Interviewer: The target is peptidyl-prolyl cis-trans isomerase: MTAEVKIDDIVVGDGKAAARGALVTAHYRGWLEDGTEFDSSHKRGEPFRCVLSNNKVIQGWILGLHGMQVGGTRKLWVPAALAYGERQVGLIPPHSNLIFEIELLEVLTRD

The starting antibody Fv, numbered sequentially along each chain, is: VH: EVQLQQSGAELVKAGASVKLSCPASGLYSLPPESHWVKQRPEQGLEWIGRISTINGETKFDPKFQGKATITADTSSNTAYLQLSSLTSEDTAVYYCARGNSLAMHYWGQGTTLTVSS VL: DIQMTQSSSSFSVSLGDRVTITCKATEDIYFFLAWYQQKPGSAPRLLISGVKYLQTGVPSRFSGSGSGKDYTLSITSLQTEDVATYYCQQDYSDVVTFGGGTKLEIK

Folding the sequences together gives this model.
Amino acid sequence: MTAEVKIDDIVVGDGKAAARGALVTAHYRGWLEDGTEFDSSHKRGEPFRCVLSNNKVIQGWILGLHGMQVGGTRKLWVPAALAYGERQVGLIPPHSNLIFEIELLEVLTRD
Amino acid sequence: EVQLQQSGAELVKAGASVKLSCPASGLYSLPPESHWVKQRPEQGLEWIGRISTINGETKFDPKFQGKATITADTSSNTAYLQLSSLTSEDTAVYYCARGNSLAMHYWGQGTTLTVSS
Amino acid sequence: DIQMTQSSSSFSVSLGDRVTITCKATEDIYFFLAWYQQKPGSAPRLLISGVKYLQTGVPSRFSGSGSGKDYTLSITSLQTEDVATYYCQQDYSDVVTFGGGTKLEIK
């Protein structure tokens, strides 16, 4: 079982930082390690909004976006154990490590 | 284009079970939740439950515990609702929807279930 | 469970009116509030998520506001296609609940 998300800050934002439990608005693209793009909010023509919590996003997003500031762009390498593990999800085979590029557009906290 | 193409109308006898399907196209891993919603004729919306494609976890409104089972096949991007021990109270339109932690963004056209005695 | 109450089950409205539909939760639900429009014979359509975020393709005459337990959907300059039933919905708790709906009817 792989324990860590690898994070590369392409652009460091200056806005509010994401944390567990926050509502985030983001654009993203996701690839398999072989370069196959399996998902993109850009292709759907609108940003994605979600709460950073279990069963709402994969663990790799919760860990990988923690502390990321609005206005930033991150590239994440997410091991399968922090993504979908042994399950096949659409185009994503079992045991897939995933690569994401994420632009953080907005963060809302309950406070 | 995102489409949730629900299975066709069902006429089923009281006491039987039925399994409704909701294959989705144009979506992959997100939004992660498949919901089922009941609407009796000229009535409001009743949430039945959801399943997360993230971890397979289900949650149900207590009224549907023991009545409804929700499953998914993530490889075929299909959600299912099974209803058991059908009665006339189960006669309704059943919607599937895909959503996130805030809202149900994409809706199927609904499946009409009629339970006959 | 969190109950969602829409105090009016119907409104009589005229074209061009400003219409305000309210929704009250039994507990604070923060930003976990959505609004749906439903026309007879059709599935519900998401209008607004996260209290105020207008969905793509929804006209700008729709807006949402509120906090705590009290939330509002506003329609400025009502059009004929806005005649429908409107539902609020919370997803703060593990059990999702809808309001009872508010139907708009032409005078």
């Amino acid at each position: 079982m792989t324990a860590e998300v690898k994070i590369d800050d392409i652009v460091v934002g200056d806005g509010k930082a994401a944390a567990r439990g926050a509502l985030v608005t983001a654009h993203y693209r996701g690839w398999l390690e072989d370069g196959t793009e399996f998902d993109s909010s850009h292709k759907r023509g609108e940003p994605f909004r979600c709460v950073l919590s279990n069963n709402k996003v994969i663990q790799g997003w919760i860990l990988g976006l923690h502390g990321m500031q609005v206005g930033g762009t991150r590239k994440l390498w997410v091991p399968a154990a922090l993504a979908y593990g042994e399950r096949q999800v659409g185009l994503i085979p079992p045991h897939s490590n995933l690569i994401f590029e994420i632009e953080l557009l907005e963060v809302l906290t309950r406070d | 284009e995102v489409q949730l193409q629900q299975s066709g109308a069902e006429l089923v006898k009281a006491g039987a079970s039925v399994k409704l399907s909701c294959p989705a196209s144009g979506l992959y891993s997100l939004p992660p939740e498949s919901h089922w919603v009941k609407q009796r004729p000229e009535q409001g919306l009743e949430w039945i439950g959801r399943i997360s494609t993230i971890n397979g976890e289900t949650k149900f409104d207590p009224k549907f515990q023991g009545k409804a089972t929700i499953t998914a096949d993530t490889s075929s991007n299909t959600a299912y609702l099974q209803l058991s021990s059908l009665t006339s109270e189960d006669t309704a339109v059943y919607y599937c929807a895909r959503g996130n932690s805030l809202a149900m963004h994409y809706w199927g056209q609904g499946t009409t279930l009629t339970v006959s005695s | 469970d969190i109950q969602m109450t829409q105090s009016s089950s119907s409104f009589s409205v005229s074209l061009g009116d400003r219409v305000t539909i309210t929704c009250k939760a039994t507990e604070d639900i923060y930003f976990f509030l959505a609004w749906y429009q439903q026309k007879p014979g059709s599935a519900p359509r998401l209008l607004i998520s996260g209290v105020k975020y207008l969905q793509t393709g929804v006209p700008s005459r729709f807006s949402g506001s509120g906090s705590g337990k009290d939330y509002t959907l506003s329609i400025t300059s009502l059009q004929t296609e806005d005649v429908a039933t409107y539902y609020c919905q919370q997803d703060y708790s593990d059990v999702v609940t809808f309001g009872g709906g508010t139907k708009l009817e032409i005078k």

Designer: All structures and outcomes here come from comparing computed predictions, not from measurement.

Interviewer: The first trial puts glutamine in place of heavy-chain Ser52 and tyrosine in place of light-chain Asp91. What happens?

Designer: Predicted affinity is far lower. Ser52 hydrogen-bonds to the backbone of target Asn55, and Asp91 lies near target Lys56. The variant cannot be placed reliably, so crowding and the lost negative charge are only possible causes.

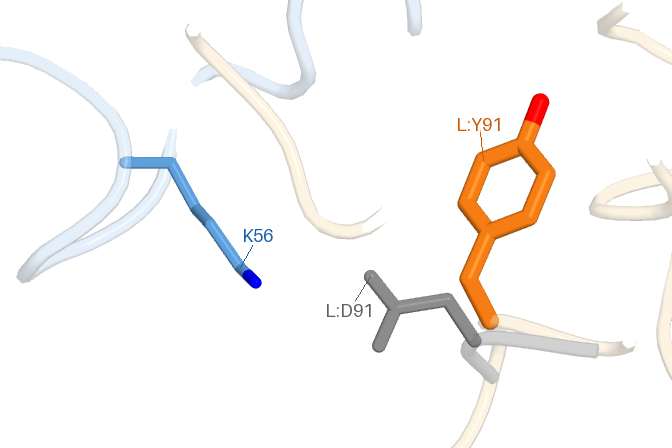
Tyrosine in place of light-chain Asp91, overlaid on the earlier pose near target Lys56, with the old side chain gray, the new orange and the target blue. The close-ups each come from a single predicted structure, whose polar contacts are dashed; the discussion ignores those that don't recur across predictions.

Interviewer: And aspartate in place of heavy-chain Asn55?

Designer: Predicted affinity is about the same. Either residue only grazes target Asn55 and Arg87, so the charge apparently adds little. The start remains the incumbent.

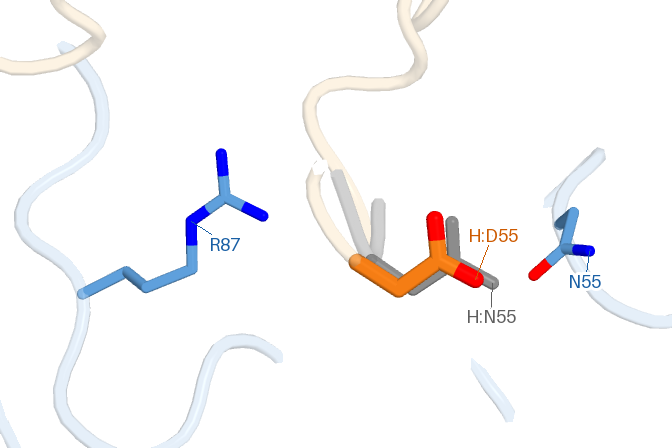
Aspartate in place of heavy-chain Asn55, with target Asn55 and Arg87.

Interviewer: What about tryptophan in place of heavy-chain Thr53?

Designer: Predicted binding hardly changes. This position hydrogen-bonds to target Arg87 through its backbone, which either side chain allows. Heavy-chain Thr74 loses contact with target Val89 and Gly90, and the edit is not kept.

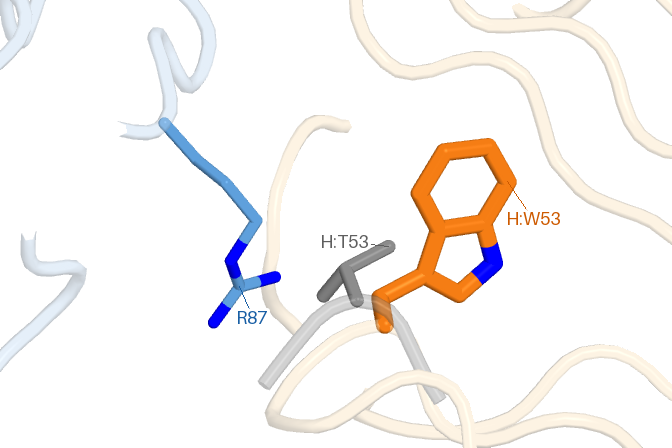
Tryptophan in place of heavy-chain Thr53, with target Arg87.

Interviewer: Tyrosine in place of heavy-chain Leu30, with glutamine in place of heavy-chain Ser52?

Designer: The pair is predicted to weaken binding. Leu30 rests against target Tyr28 and Phe48; tyrosine keeps Phe48, loses Tyr28 and bonds through its backbone to target Asp39. Glutamine preserves serine's contacts, but heavy-chain Pro32 and Glu33 stop packing against target Lys56. Lost packing may explain the drop, though neither edit is isolated.

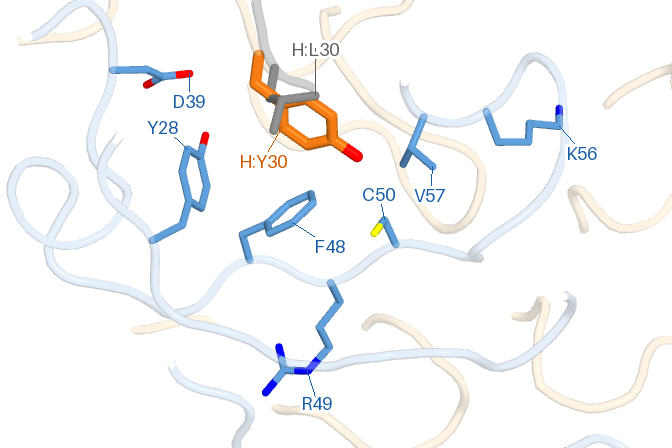
Tyrosine in place of heavy-chain Leu30, with target Tyr28, Asp39 and Phe48.

Interviewer: How about serine in place of heavy-chain Asn100 and glutamate in place of light-chain Gln55?

Designer: Predicted affinity stays level, and the incumbent stands. Serine retains the hydrogen bond to the backbone of target Arg49 and adds contact with target Phe48, while glutamate brings a like charge near target Glu46. The effects may cancel.

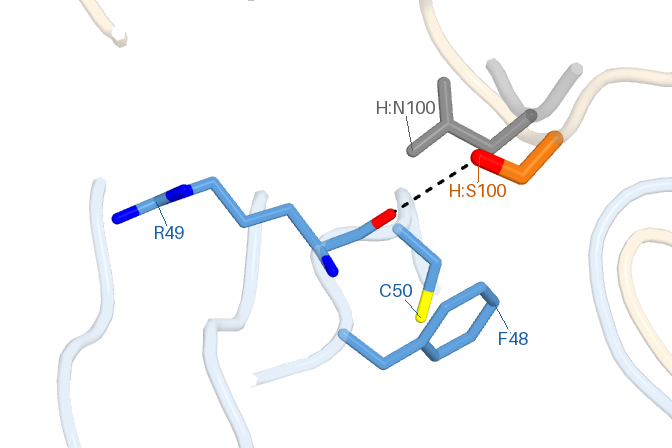
Serine in place of heavy-chain Asn100, with target Phe48 and Arg49.

Interviewer: Phenylalanine in place of heavy-chain Leu102, plus tryptophan in place of light-chain Phe31?

Designer: These are predicted to impair binding severely. Both original residues touch target Leu23, and Phe31 also lies along target Leu108, Thr109 and Arg110. That shared patch may lack room for larger rings, but there is no dependable structure to confirm it.

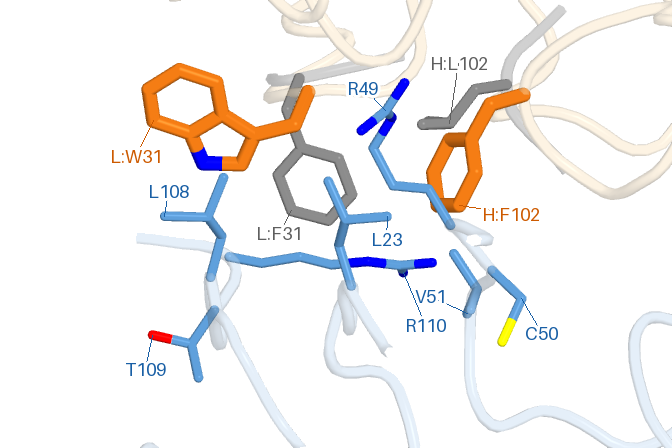
Phenylalanine in place of heavy-chain Leu102 and tryptophan in place of light-chain Phe31, with target Leu23, Leu108 and Arg110.

Interviewer: What of methionine in place of heavy-chain Tyr28 and lysine in place of light-chain Phe32?

Designer: Predicted affinity is similar, and neither is kept. Tyr28's packing against target Asp39 and Leu91 fades, as does Phe32's against target Val51 and Arg110. New contacts elsewhere, including heavy-chain Pro31 with target Phe48, may compensate.

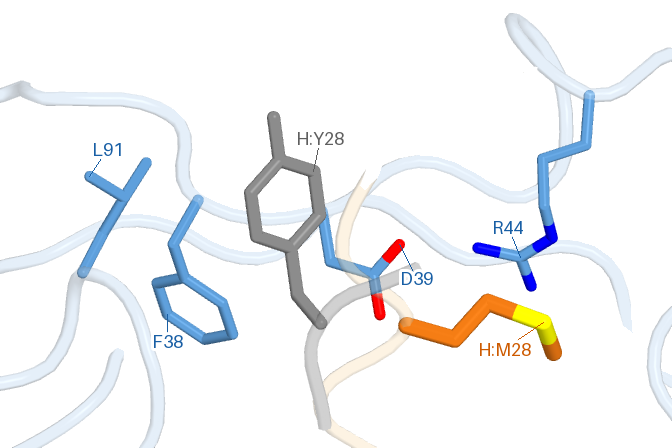
Methionine in place of heavy-chain Tyr28, with target Asp39 and Leu91.

Interviewer: And tryptophan in place of heavy-chain Leu30?

Designer: It is predicted to strengthen binding. Where leucine meets target Tyr28 and Phe48, tryptophan meets Phe48 and Cys50, and its broad ring may cover that nonpolar surface better in this design. Heavy-chain Ser75 also gains a backbone hydrogen bond with target Gln88. This becomes the incumbent.

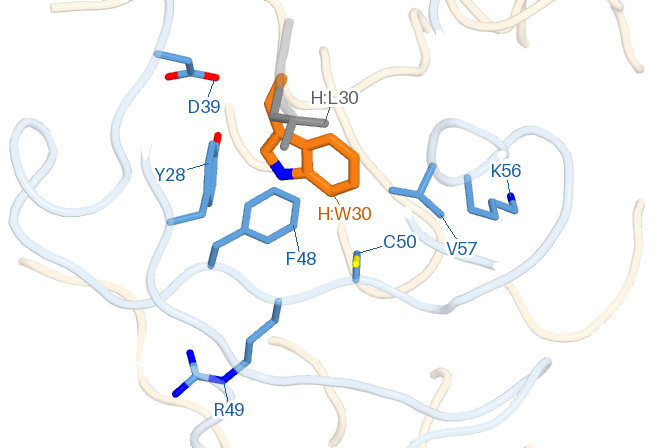
Tryptophan in place of heavy-chain Leu30, with target Tyr28, Phe48 and Cys50.

Interviewer: Tyrosine in place of heavy-chain Pro32, with arginine in place of light-chain Tyr53?

Designer: Predicted affinity is lower than the incumbent's. The new tyrosine reaches target Arg44 and Phe48. Arginine turns a hydrogen bond with target Glu106 into a salt bridge, but sits beside the positive target Arg49. Repulsion, or losing proline's rigidity, could outweigh the gains.

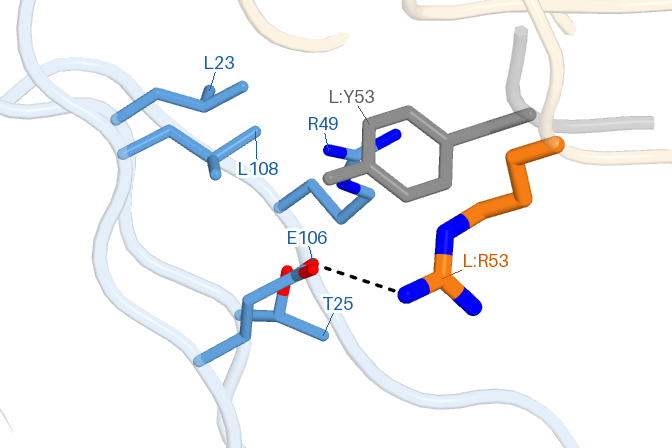
Arginine in place of light-chain Tyr53, with target Arg49 and Glu106.

Interviewer: What does asparagine in place of heavy-chain Tyr28 do?

Designer: It leaves predicted binding essentially unchanged. In this incumbent the tyrosine only brushes target Asp39 and Arg44, so there may be little to lose. Asparagine bonds to the backbone of target Phe38 and touches target Leu91. Tyrosine stays.

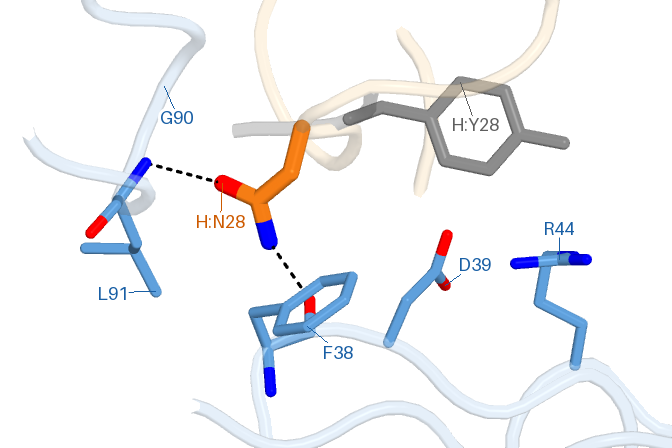
Asparagine in place of heavy-chain Tyr28, with target Phe38 and Leu91.

Interviewer: Aspartate in place of heavy-chain Asn55 again, now with tyrosine in place of heavy-chain Asn100?

Designer: Together they are predicted to improve binding, and both carry forward. Either residue at position 55 now hydrogen-bonds to target Asn55. Tyrosine trades the bond to target Arg49's backbone for packing against target Phe48, while heavy-chain Ser101 settles against target Cys50 and Val51. Aspartate alone made no clear difference, which points toward tyrosine, but that trial used another incumbent.

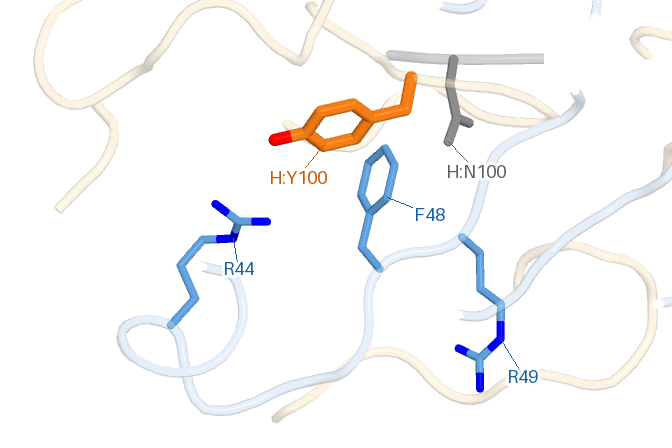
Tyrosine in place of heavy-chain Asn100, with target Phe48 and Arg49.

Interviewer: How about tryptophan in place of heavy-chain Ile54 and arginine in place of light-chain Tyr53?

Designer: Predicted affinity is much lower. Ile54 nestles against target Asn55, Val57 and Ile58, while Tyr53 spans target Arg49, Glu106 and Leu108. Excess bulk and charge repulsion are plausible causes, but the variant yields no trustworthy arrangement to inspect.

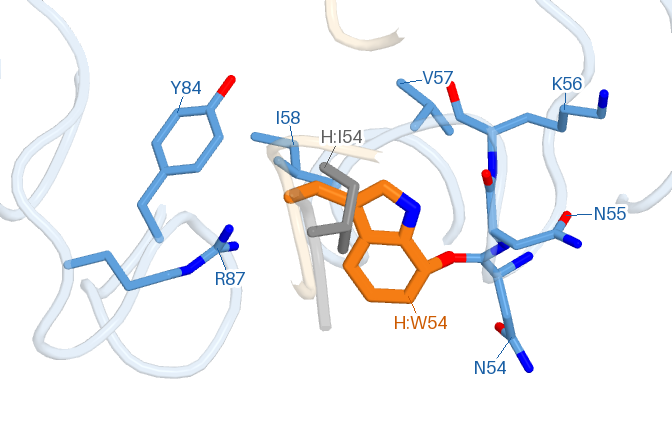
Tryptophan in place of heavy-chain Ile54, with target Asn55, Val57 and Ile58.

Interviewer: Methionine in place of heavy-chain Trp30, and leucine in place of heavy-chain Gly56?

Designer: Predicted affinity is higher, making this the incumbent. Since the previous accepted edits, Trp30 has no consistent target contact, and methionine only skims target Val89 and Gly90. Leucine lies against target Arg87, where glycine had no stable contact. That added packing may help, though the edits cannot be separated.

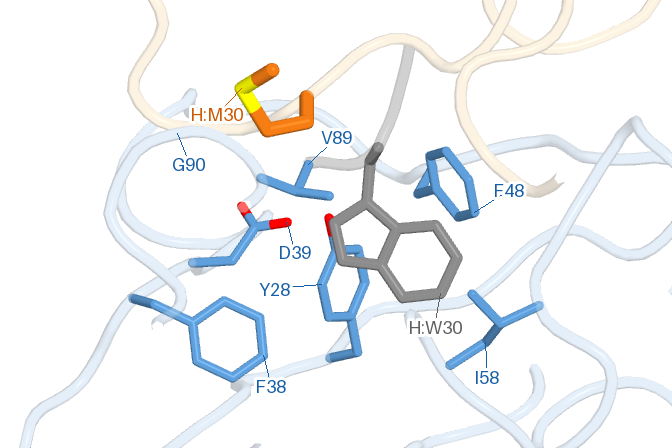
Methionine in place of heavy-chain Trp30, with target Phe48, Val89 and Gly90.

Interviewer: What about methionine in place of light-chain Phe31 and aspartate in place of light-chain Tyr92?

Designer: No real change in affinity is predicted, so the incumbent holds. Methionine keeps target Leu108 but gives up Leu23, Thr109 and Arg110. Aspartate forms a salt bridge with that arginine, which Tyr92 scarcely reaches, perhaps repaying the loss.

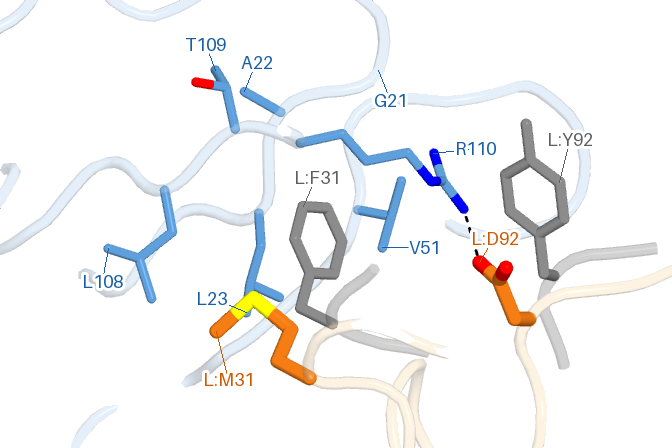
Methionine in place of light-chain Phe31 and aspartate in place of light-chain Tyr92, with target Leu23, Leu108 and Arg110.

Interviewer: And phenylalanine in place of heavy-chain Ser101?

Designer: That edit is predicted to weaken binding greatly. The ring keeps contact with target Cys50 and Val51 and adds Leu23 and Arg49, but serine's hydrogen bond to the Val51 backbone disappears. A small polar side chain seems to suit this strand better than extra bulk.

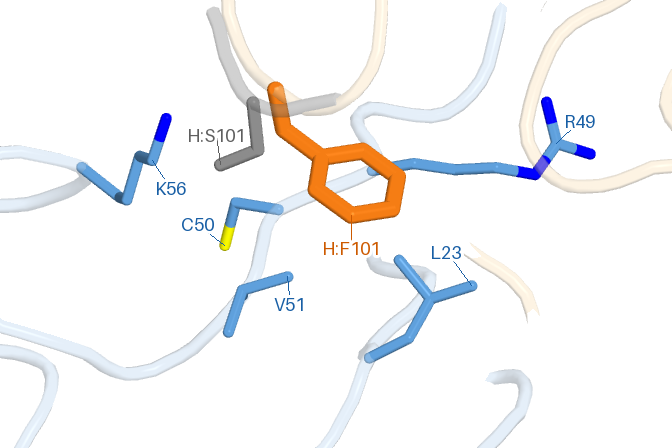
Phenylalanine in place of heavy-chain Ser101, with target Leu23, Arg49, Cys50 and Val51.

Interviewer: Which design is best overall?

Designer: The one with heavy-chain Met30, Asp55, Leu56 and Tyr100, whose predicted affinity is far higher than the start's: VH: EVQLQQSGAELVKAGASVKLSCPASGLYSMPPESHWVKQRPEQGLEWIGRISTIDLETKFDPKFQGKATITADTSSNTAYLQLSSLTSEDTAVYYCARGYSLAMHYWGQGTTLTVSS VL: DIQMTQSSSSFSVSLGDRVTITCKATEDIYFFLAWYQQKPGSAPRLLISGVKYLQTGVPSRFSGSGSGKDYTLSITSLQTEDVATYYCQQDYSDVVTFGGGTKLEIK

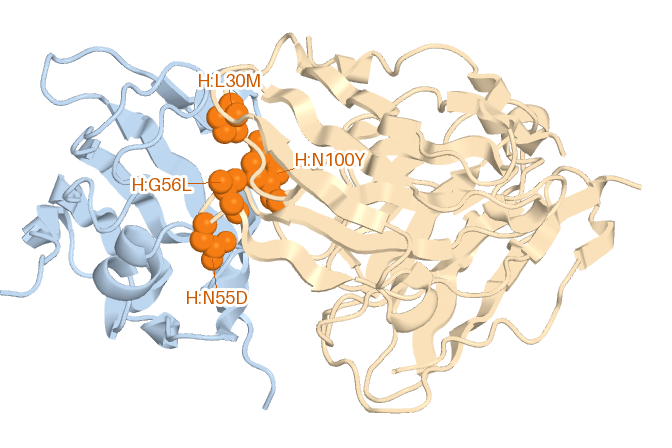
The final complex, target pale blue and binder pale orange, with side chains that differ from the start as orange spheres.

Interviewer: What does this target want from a binder?

Designer: In the heavy chain, the predictions favor a small hydrogen-bonding residue at 101 against target Val51. Paired edits also suggest an aromatic at 100 against target Phe48, and aliphatic residues at 54 against target Val57 and Ile58 and at 56 against target Arg87. Heavy-chain positions 28 and 53 tolerate the replacements tried, while the preference at 30 seems to depend on its surroundings.

The best design retains light-chain Phe31 over target Leu23 and Leu108, light-chain Tyr53 beside target Arg49 and Glu106, and salt bridges from heavy-chain Glu33 and light-chain Asp91 to target Lys56.

The predictions most clearly disfavor a bulky ring at heavy-chain 101. On the less certain evidence of pairs, they also discourage glutamine at heavy-chain 52, arginine at light-chain 53, and larger aromatics at heavy-chain 32, 54 and 102 or light-chain 31 and 91.